A surface that mixes small nonpolar side chains, a few aromatic rings and acidic loops poses a double problem: a binder must cover the hydrophobic parts while finding partners for the charges and backbone groups between them. Here the surface belongs to a DUF2849 domain-containing protein from Novispirillaceae, and the binder is a 114-residue nanobody.

Target sequence: MSKTFVTANRLTDGLVVFRTADGAWSTAYADAALYDDSAAEVAAASSEATVVVGVYAVEVEQAEDGSWQPLTTRERIRVLGPSIAYQRSA

Starting nanobody: QVQLVESGGGLVQAEGSLRLSCLVSGDISSGYDMGWYRQAPGKQREFVARISYRGTTEYADSVRGRFTISKDNSKKTLYLQMGSLQPEDTAVYYCRLETPRGYWGQGTQVTVSS

The two are predicted to dock like this:
């Protein structure tokens, strides 16, 4: 079962942000909306050049605990943020 | 803050029907997918049904044709109409807001007697 989320970088501070269902941006991956087909949402969000840059969609899969996780290591790192240092150290 | 509150569970005889409700409260839009899951004693929580933000529905094979998921965005309420209930449907039923982490309700008990 496959879903996507839409992500970008916020212009004001460069932070990774995630598109929410109400059309806002959040720095928390937990708030991301999940889409069956995000092409229209990527197009809509890309017109917000004064707010964010680098809008794209990321595919996720549902883990056993119900959470939705990116398929690739690169994108898992993106959504984990500060916690990546702990994973590398362990 | 987001809260999900399930209701409508209870004891019902086999072949009976129940309608579950899930009220979503808090500062969150109706644009997220929502789903129903269930957990029988001693088993892992399993998927039952999902409705997308666009209204497309998806069902586990074990409930297809017997259960119907729906929502009323104006009331922020998710529904599960359960028909032709069997003892195997006995479980705690949870609604879920389908964000990456997920928000769960507290669950409502459904017990189907033979």
């Amino acid at each position: 079962m496959s879903k996507t989320f839409v992500t970008a970088n916020r212009l004001t501070d460069g932070l990774v942000v995630f598109r929410t269902a109400d059309g806002a941006w959040s720095t928390a991956y937990a708030d991301a909306a999940l889409y069956d087909d995000s092409a229209a949402e990527v197009a809509a969000a890309s017109s917000e050049a004064t707010v964010v840059v680098g809008v794209y969609a990321v595919e996720v899969e549902q883990a056993e605990d119900g959470s939705w996780q990116p398929l690739t290591t690169r994108e898992r790192i993106r959504v984990l943020g500060p916690s990546i240092a702990y994973q590398r150290s362990a | 803050q987001v809260q999900l509150v399930e209701s409508g569970g209870g004891l019902v005889q086999a072949e009976g029907s129940l309608r579950l409700s899930c009220l979503v409260s808090g500062d969150i839009s109706s644009g997220y997918d929502m789903g129903w899951y269930r957990q029988a004693p001693g088993k892992q929580r399993e998927f039952v049904a999902r409705i997308s933000y666009r209204g497309t529905t998806e069902y586990a094979d074990s409930v297809r044709g017997r259960f119907t998921i729906s929502k009323d965005n104006s009331k922020k309420t998710l529904y599960l109409q359960m028909g032709s209930l069997q003892p195997e449907d006995t479980a705690v039923y949870y609604c879920r807001l389908e964000t990456p982490r997920g928000y769960w309700g507290q669950g409502t008990q459904v017990t189907v007697s033979s």

All structures and binding outcomes below are computed predictions, not measurements. Residues are numbered sequentially along each chain, not by an antibody scheme. Each round modifies the current lead, which at first is the starting nanobody.

Round 1 makes the replacement G31R in CDR1, where the glycine only grazes target A21. Our model estimates that G31R diminishes binding, and it is not kept. The variant cannot be placed on the target with confidence, so no contacts are available to explain the loss.

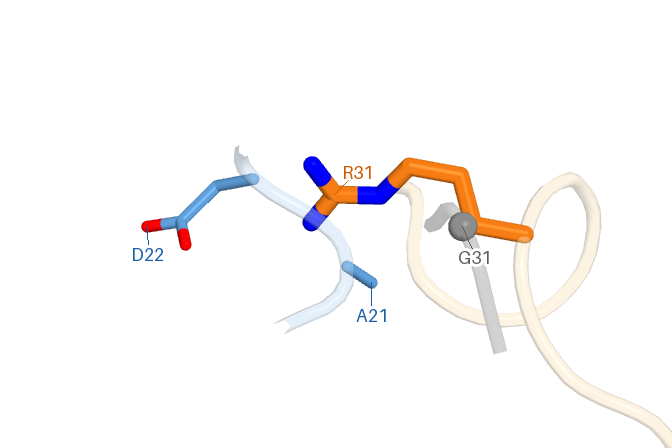
G31R beside target A21 and D22, with the old side chain in gray, the new one in orange and target residues in blue. Throughout, dashed lines are the polar contacts of just the one model drawn; the discussion ignores those that don't recur across predictions.

Round 2 tests P100F in CDR3. The proline rests against target Y29, A30, A32 and L34, and its backbone hydrogen-bonds to that of target W68. Owing to P100F, the complex is predicted to weaken, and the proline stays. No reliable binding geometry emerges; a phenyl ring may be too large for a patch that accommodates the compact proline ring.

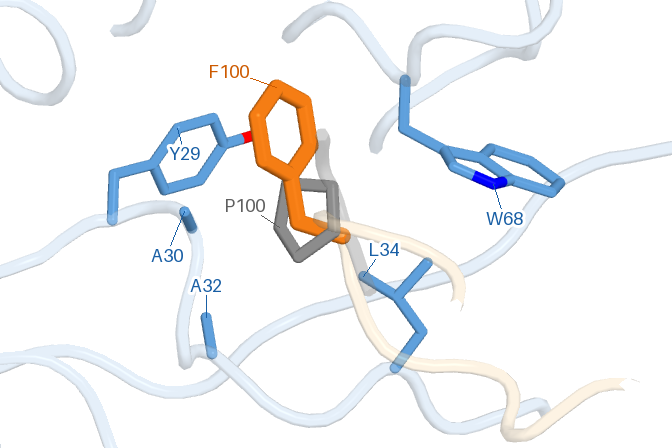
P100F among target Y29, A30, A32, L34 and W68.

Round 3 tries P100L at the same nonpolar patch. By prediction, the binder with P100L should bind less avidly than the current lead, which is retained. Its placement is again uncertain. Leucine is nonpolar and smaller than phenylalanine, which suggests that hydrophobicity alone cannot substitute for the shape of proline or its restraint on the backbone.

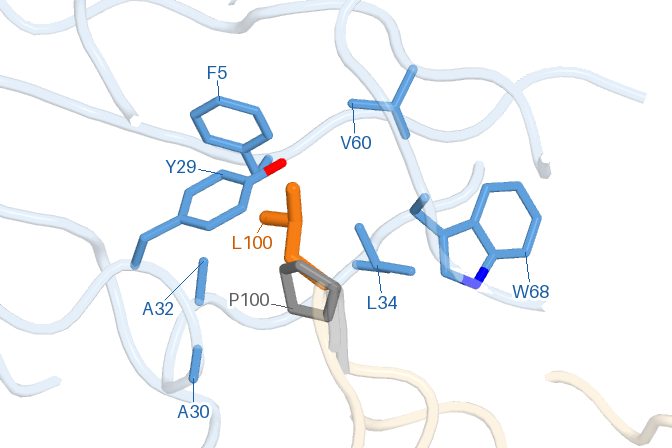
P100L with target F5, Y29, A30, A32, L34, V60 and W68.

Round 4 introduces R96V in CDR3, where the arginine lies against target G66 and hydrogen-bonds to its backbone. In the R96V variant, modeled recognition of the target is poorer than in the current lead, and the replacement is dropped. The model settles on no trustworthy arrangement, but valine is short and has no side-chain donor, so loss of the bond to the target loop is a plausible cause.

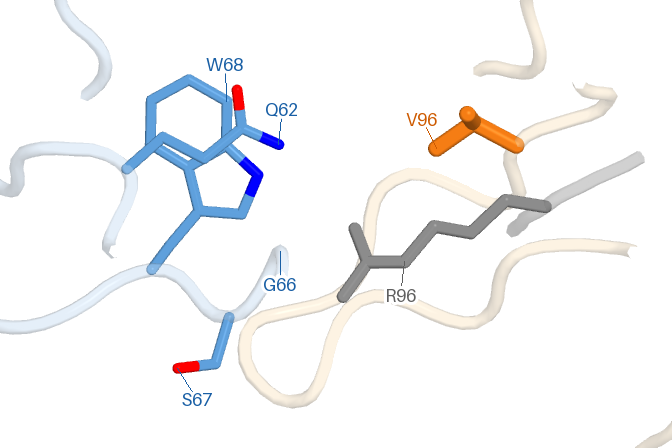
R96V near target Q62, G66, S67 and W68.

Round 5 examines E98Y, replacing a CDR3 glutamate that hydrogen-bonds to target W68. The predicted outcome for E98Y, relative to the current lead, is a loss, so the glutamate remains. The tyrosine's contacts cannot be assigned. A carboxylate is a good acceptor for an indole NH, and a bulky phenol probably cannot reproduce that geometry.

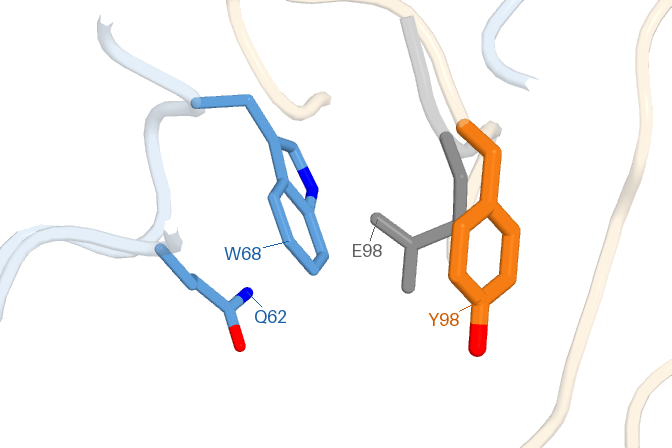
E98Y beside target Q62 and W68.

Round 6 combines S29R/R50G. The CDR1 serine touches target A21, while the CDR2 arginine lies against target M1 and hydrogen-bonds to target Q62. Our model estimates that the pair reduces binding, and neither replacement is kept. No dependable structure results. Glycine would forfeit the side-chain contacts at binder position 50, but its effect cannot be separated from that of S29R.

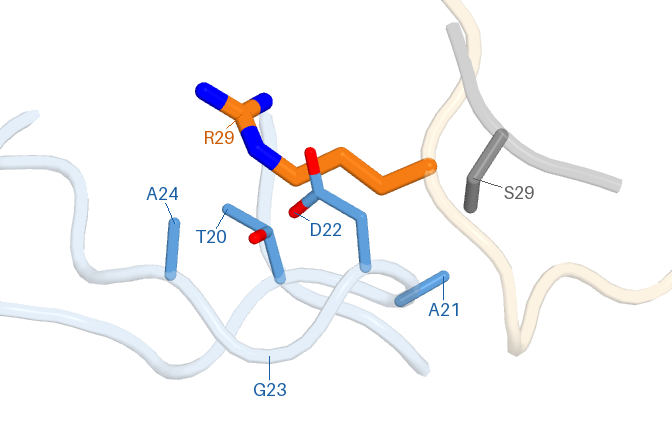
S29R, with the variant laid onto the earlier design's pose, near target T20, A21, D22, G23 and A24.

Round 7 pairs Y53R/R96K. The CDR2 tyrosine contacts target Y35, and the CDR3 arginine engages target G66. Owing to Y53R/R96K, the modeled complex strengthens, and this variant becomes the current lead. Binder R53 still rests on target Y35, and binder K96 keeps the hydrogen bond to the target G66 backbone, which valine could not offer. Added positive charge at position 53 may suit the acidic target, although neither replacement is tested alone.

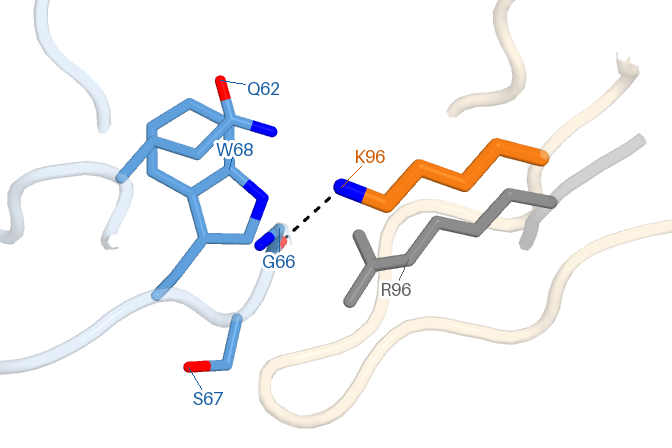
R96K near target Q62, G66, S67 and W68.

Round 8 tests S29K, at a serine that now only brushes target A21 and D22. The binder with S29K is expected to bind about as avidly as the current lead, and it is not adopted. The lysine reaches target D22 but forms no salt bridge. A flexible side chain making so peripheral a contact probably contributes little.

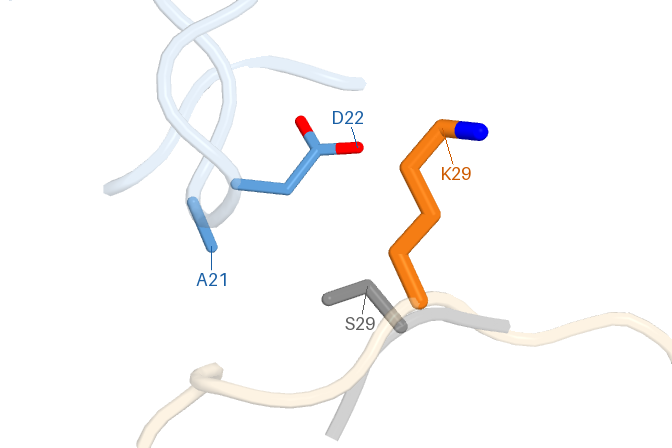
S29K beside target A21 and D22.

Round 9 makes P100I, where the proline sits against target Y29, A30 and A32 and shares a backbone hydrogen bond with target W68. In the P100I variant, predicted recognition is far poorer than in the current lead, and proline is retained. No credible pose is found. With phenylalanine, leucine and isoleucine all disfavored, the likely requirement is a small ring that both fits the patch and holds the backbone in position.

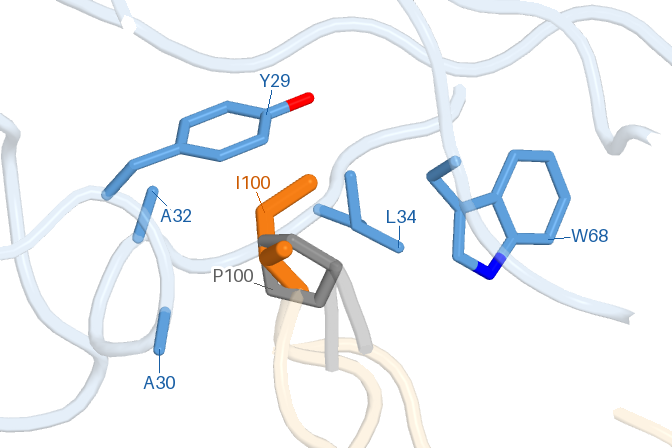
P100I among target Y29, A30, A32, L34 and W68.

Round 10 introduces G102P at a CDR3 glycine with no persistent target contact. The computed outcome for G102P, against the current lead, is a gain, and the replacement is carried forward. The proline lies against target G66 and S67, and binder K96 acquires a hydrogen bond to target Q62. Exchanging the most flexible residue for the most constrained may preorganize CDR3 as well as add contact surface.

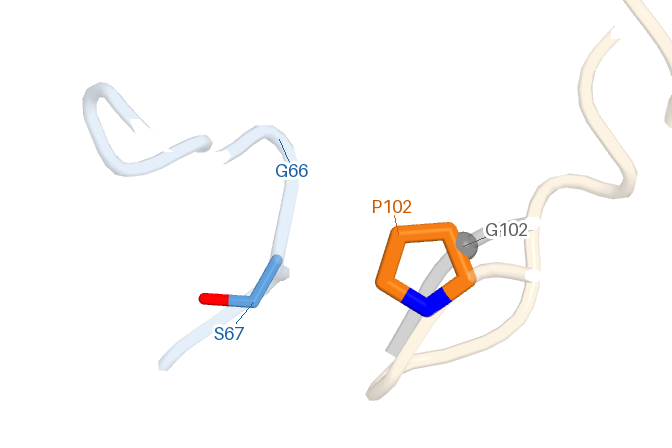
G102P beside target G66 and S67.

Round 11 combines S29E/R101T. The serine makes marginal contact with target A21 and D22, as does the CDR3 arginine with target A30. Our model estimates that S29E/R101T diminishes binding, and both replacements are discarded. Neither new residue holds a steady contact. Each makes the binder more negative, which may be unfavorable against an acidic target, but their shares in the loss are unknown.

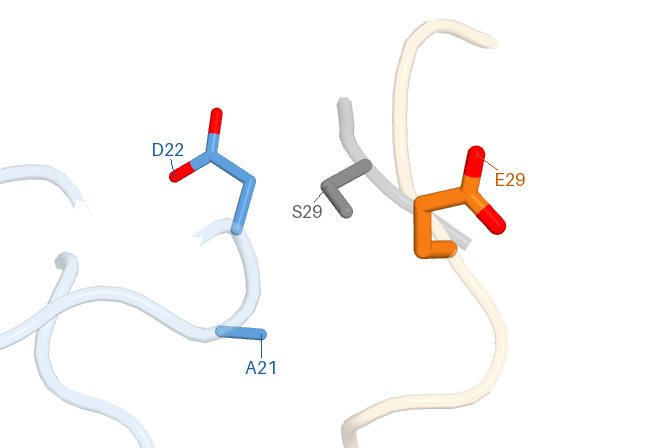
S29E near target A21 and D22.

Round 12 tests G31R/R50Q. The glycine skims target A21, and in the current lead binder R50 sits close to the like charge of target K3. With these replacements the complex is predicted to strengthen, and both enter the current lead. Binder Q50 contacts target M1 and hydrogen-bonds to target K3, whereas binder R31 only grazes target A21 and D22. Elsewhere, binder Y37 gains packing against target Q62 and binder E98 against target K3, while binder Y32 loses its contact with target A33 and its bond to the target D31 backbone. Turning a repulsion into a hydrogen bond is the likeliest explanation, especially as G31R alone is unfavorable in round 1, although that test uses a different background.

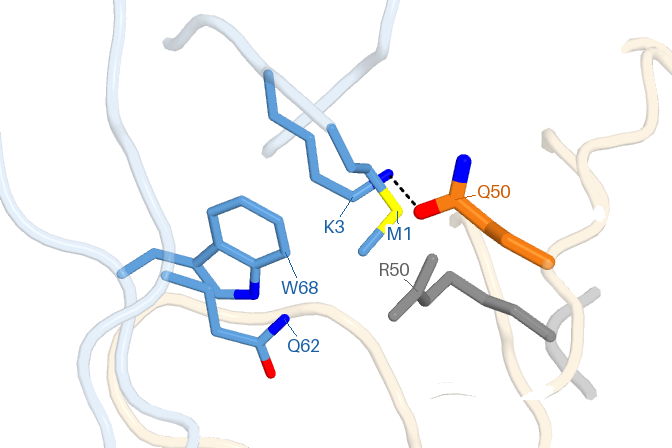
R50Q with target M1, K3, Q62 and W68.

Round 13 makes P102K, replacing the proline that lies along target G66 and S67. The binder with P102K is predicted to bind far less avidly than the current lead and is set aside. Its position on the target is unresolved. Added positive charge evidently does not help everywhere, and the result supports a role for the shape or rigidity of the ring.

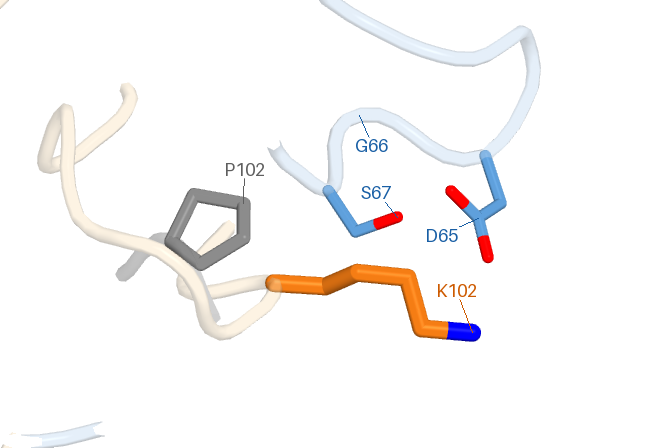
P102K beside target D65, G66 and S67.

Round 14 examines Y32D in CDR1, where the tyrosine leans on target A21. In the Y32D variant, computed recognition is much poorer than in the current lead, so the tyrosine stays. The aspartate scarcely reaches target A21 and the binder shifts, losing a salt bridge that the current lead makes from binder R53 to target E41, along with the packing of binder E98 on target K3. Removing a broad ring and adding negative charge near an acidic surface may both contribute.

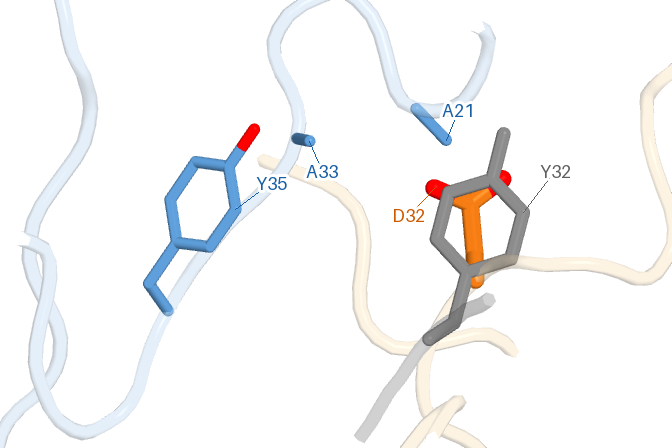
Y32D with target A21, A33 and Y35.

Round 15 introduces D33V. This CDR1 aspartate forms a salt bridge with target K3 but also lies near the like charge of target D36. The predicted outcome for D33V, relative to the current lead, is a large loss, and the aspartate is kept. The variant has no well-defined pose. The salt bridge appears to be worth more than any relief from the neighboring repulsion.

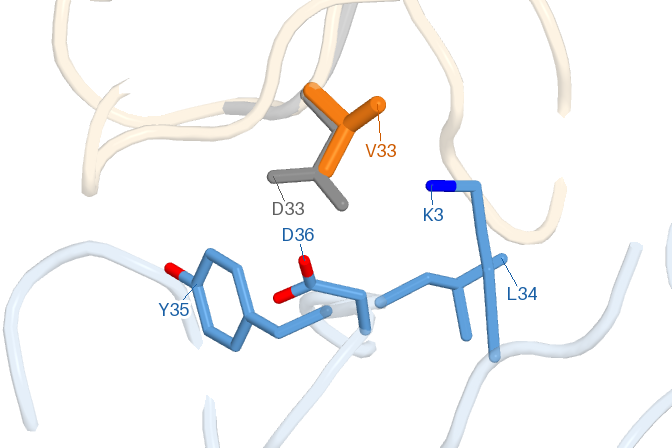
D33V, with the variant laid onto the earlier design's pose, near target K3, L34, Y35 and D36.

Round 16 tests Q50N, shortening by one methylene the amide side chain that touches target M1 and hydrogen-bonds to target K3. Our model estimates that Q50N boosts binding, and the variant becomes the current lead. Asparagine makes the same contacts, so these do not explain the gain. A shorter side chain might pay a smaller cost for being held still.

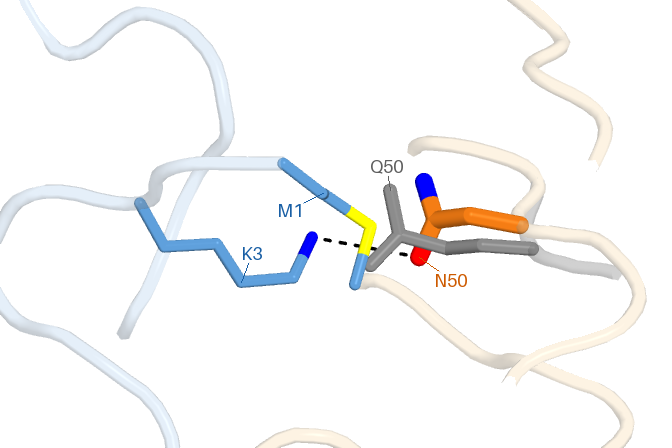
Q50N beside target M1 and K3.

Round 17 combines R31K/P102I. In the current lead, the arginine forms a salt bridge with target D22 and its backbone hydrogen-bonds to target Y35, while the proline contacts target G66 and S67. Owing to R31K/P102I, the modeled complex weakens greatly, and neither replacement is adopted. The new contacts cannot be determined. Loss of the proline would be consistent with round 13, but R31K may also contribute.

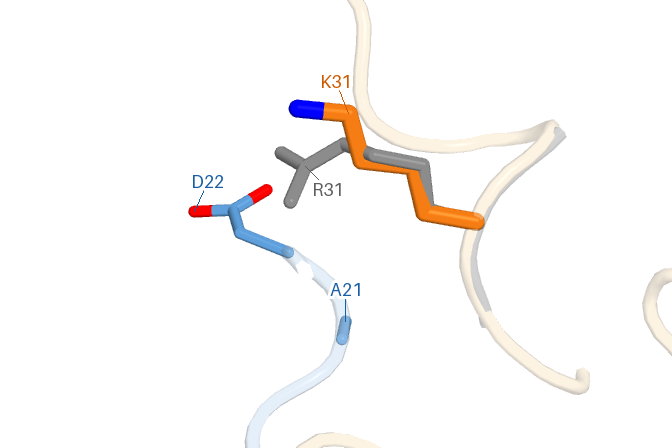
R31K, with the variant laid onto the earlier design's pose, near target A21 and D22.

The best design overall is the lead from round 16, which carries G31R/R50N/Y53R/R96K/G102P. It is predicted to bind far better than the starting nanobody, and its interface is modeled with confidence.

Final sequence: QVQLVESGGGLVQAEGSLRLSCLVSGDISSRYDMGWYRQAPGKQREFVANISRRGTTEYADSVRGRFTISKDNSKKTLYLQMGSLQPEDTAVYYCKLETPRPYWGQGTQVTVSS

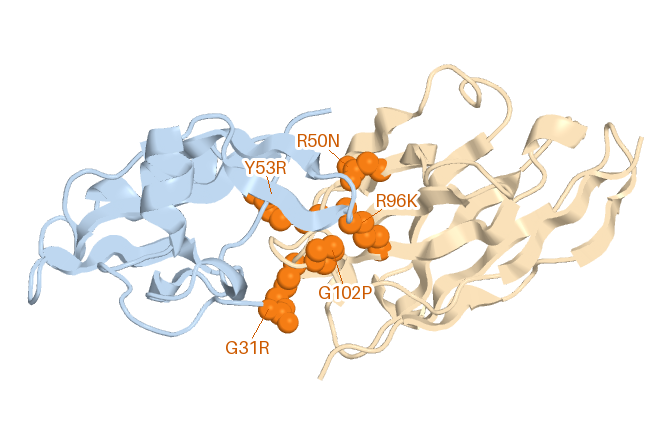
The whole final complex, with the target in pale blue, the binder in pale orange and side chains that differ from the start as orange spheres.

Against this target, the predictions favor a CDR3 with proline at both 100 and 102. Binder P100 covers target Y29, A30, A32 and L34 and pairs with the backbone of target W68, while binder P102 lies along target G66 and S67. Nearby, they favor a long donor such as lysine at binder position 96, for target Q62 and the G66 backbone, and glutamate at 98, for target W68 and K3.

Target K3 is best met by aspartate at binder position 33 and a neutral amide at 50, with asparagine preferred over glutamine. The favored design also keeps binder Y32 against target A21, and its R31 and R53 form salt bridges with target D22 and E41, respectively, although neither arginine is shown to help on its own. Untested binder positions complete the interface: Y37 meets target Q62, R45 meets the target D65 backbone, and F47 and E58 meet target M1. Binder position 29 offers no predicted gain in the variants tried.

The predictions disfavor larger hydrophobic residues at binder position 100, loss of proline at 102, valine at 33 or 96, tyrosine at 98 and aspartate at 32. They also suggest avoiding a positive side chain beside target K3, and extra negative charge where this acidic target offers it no partner.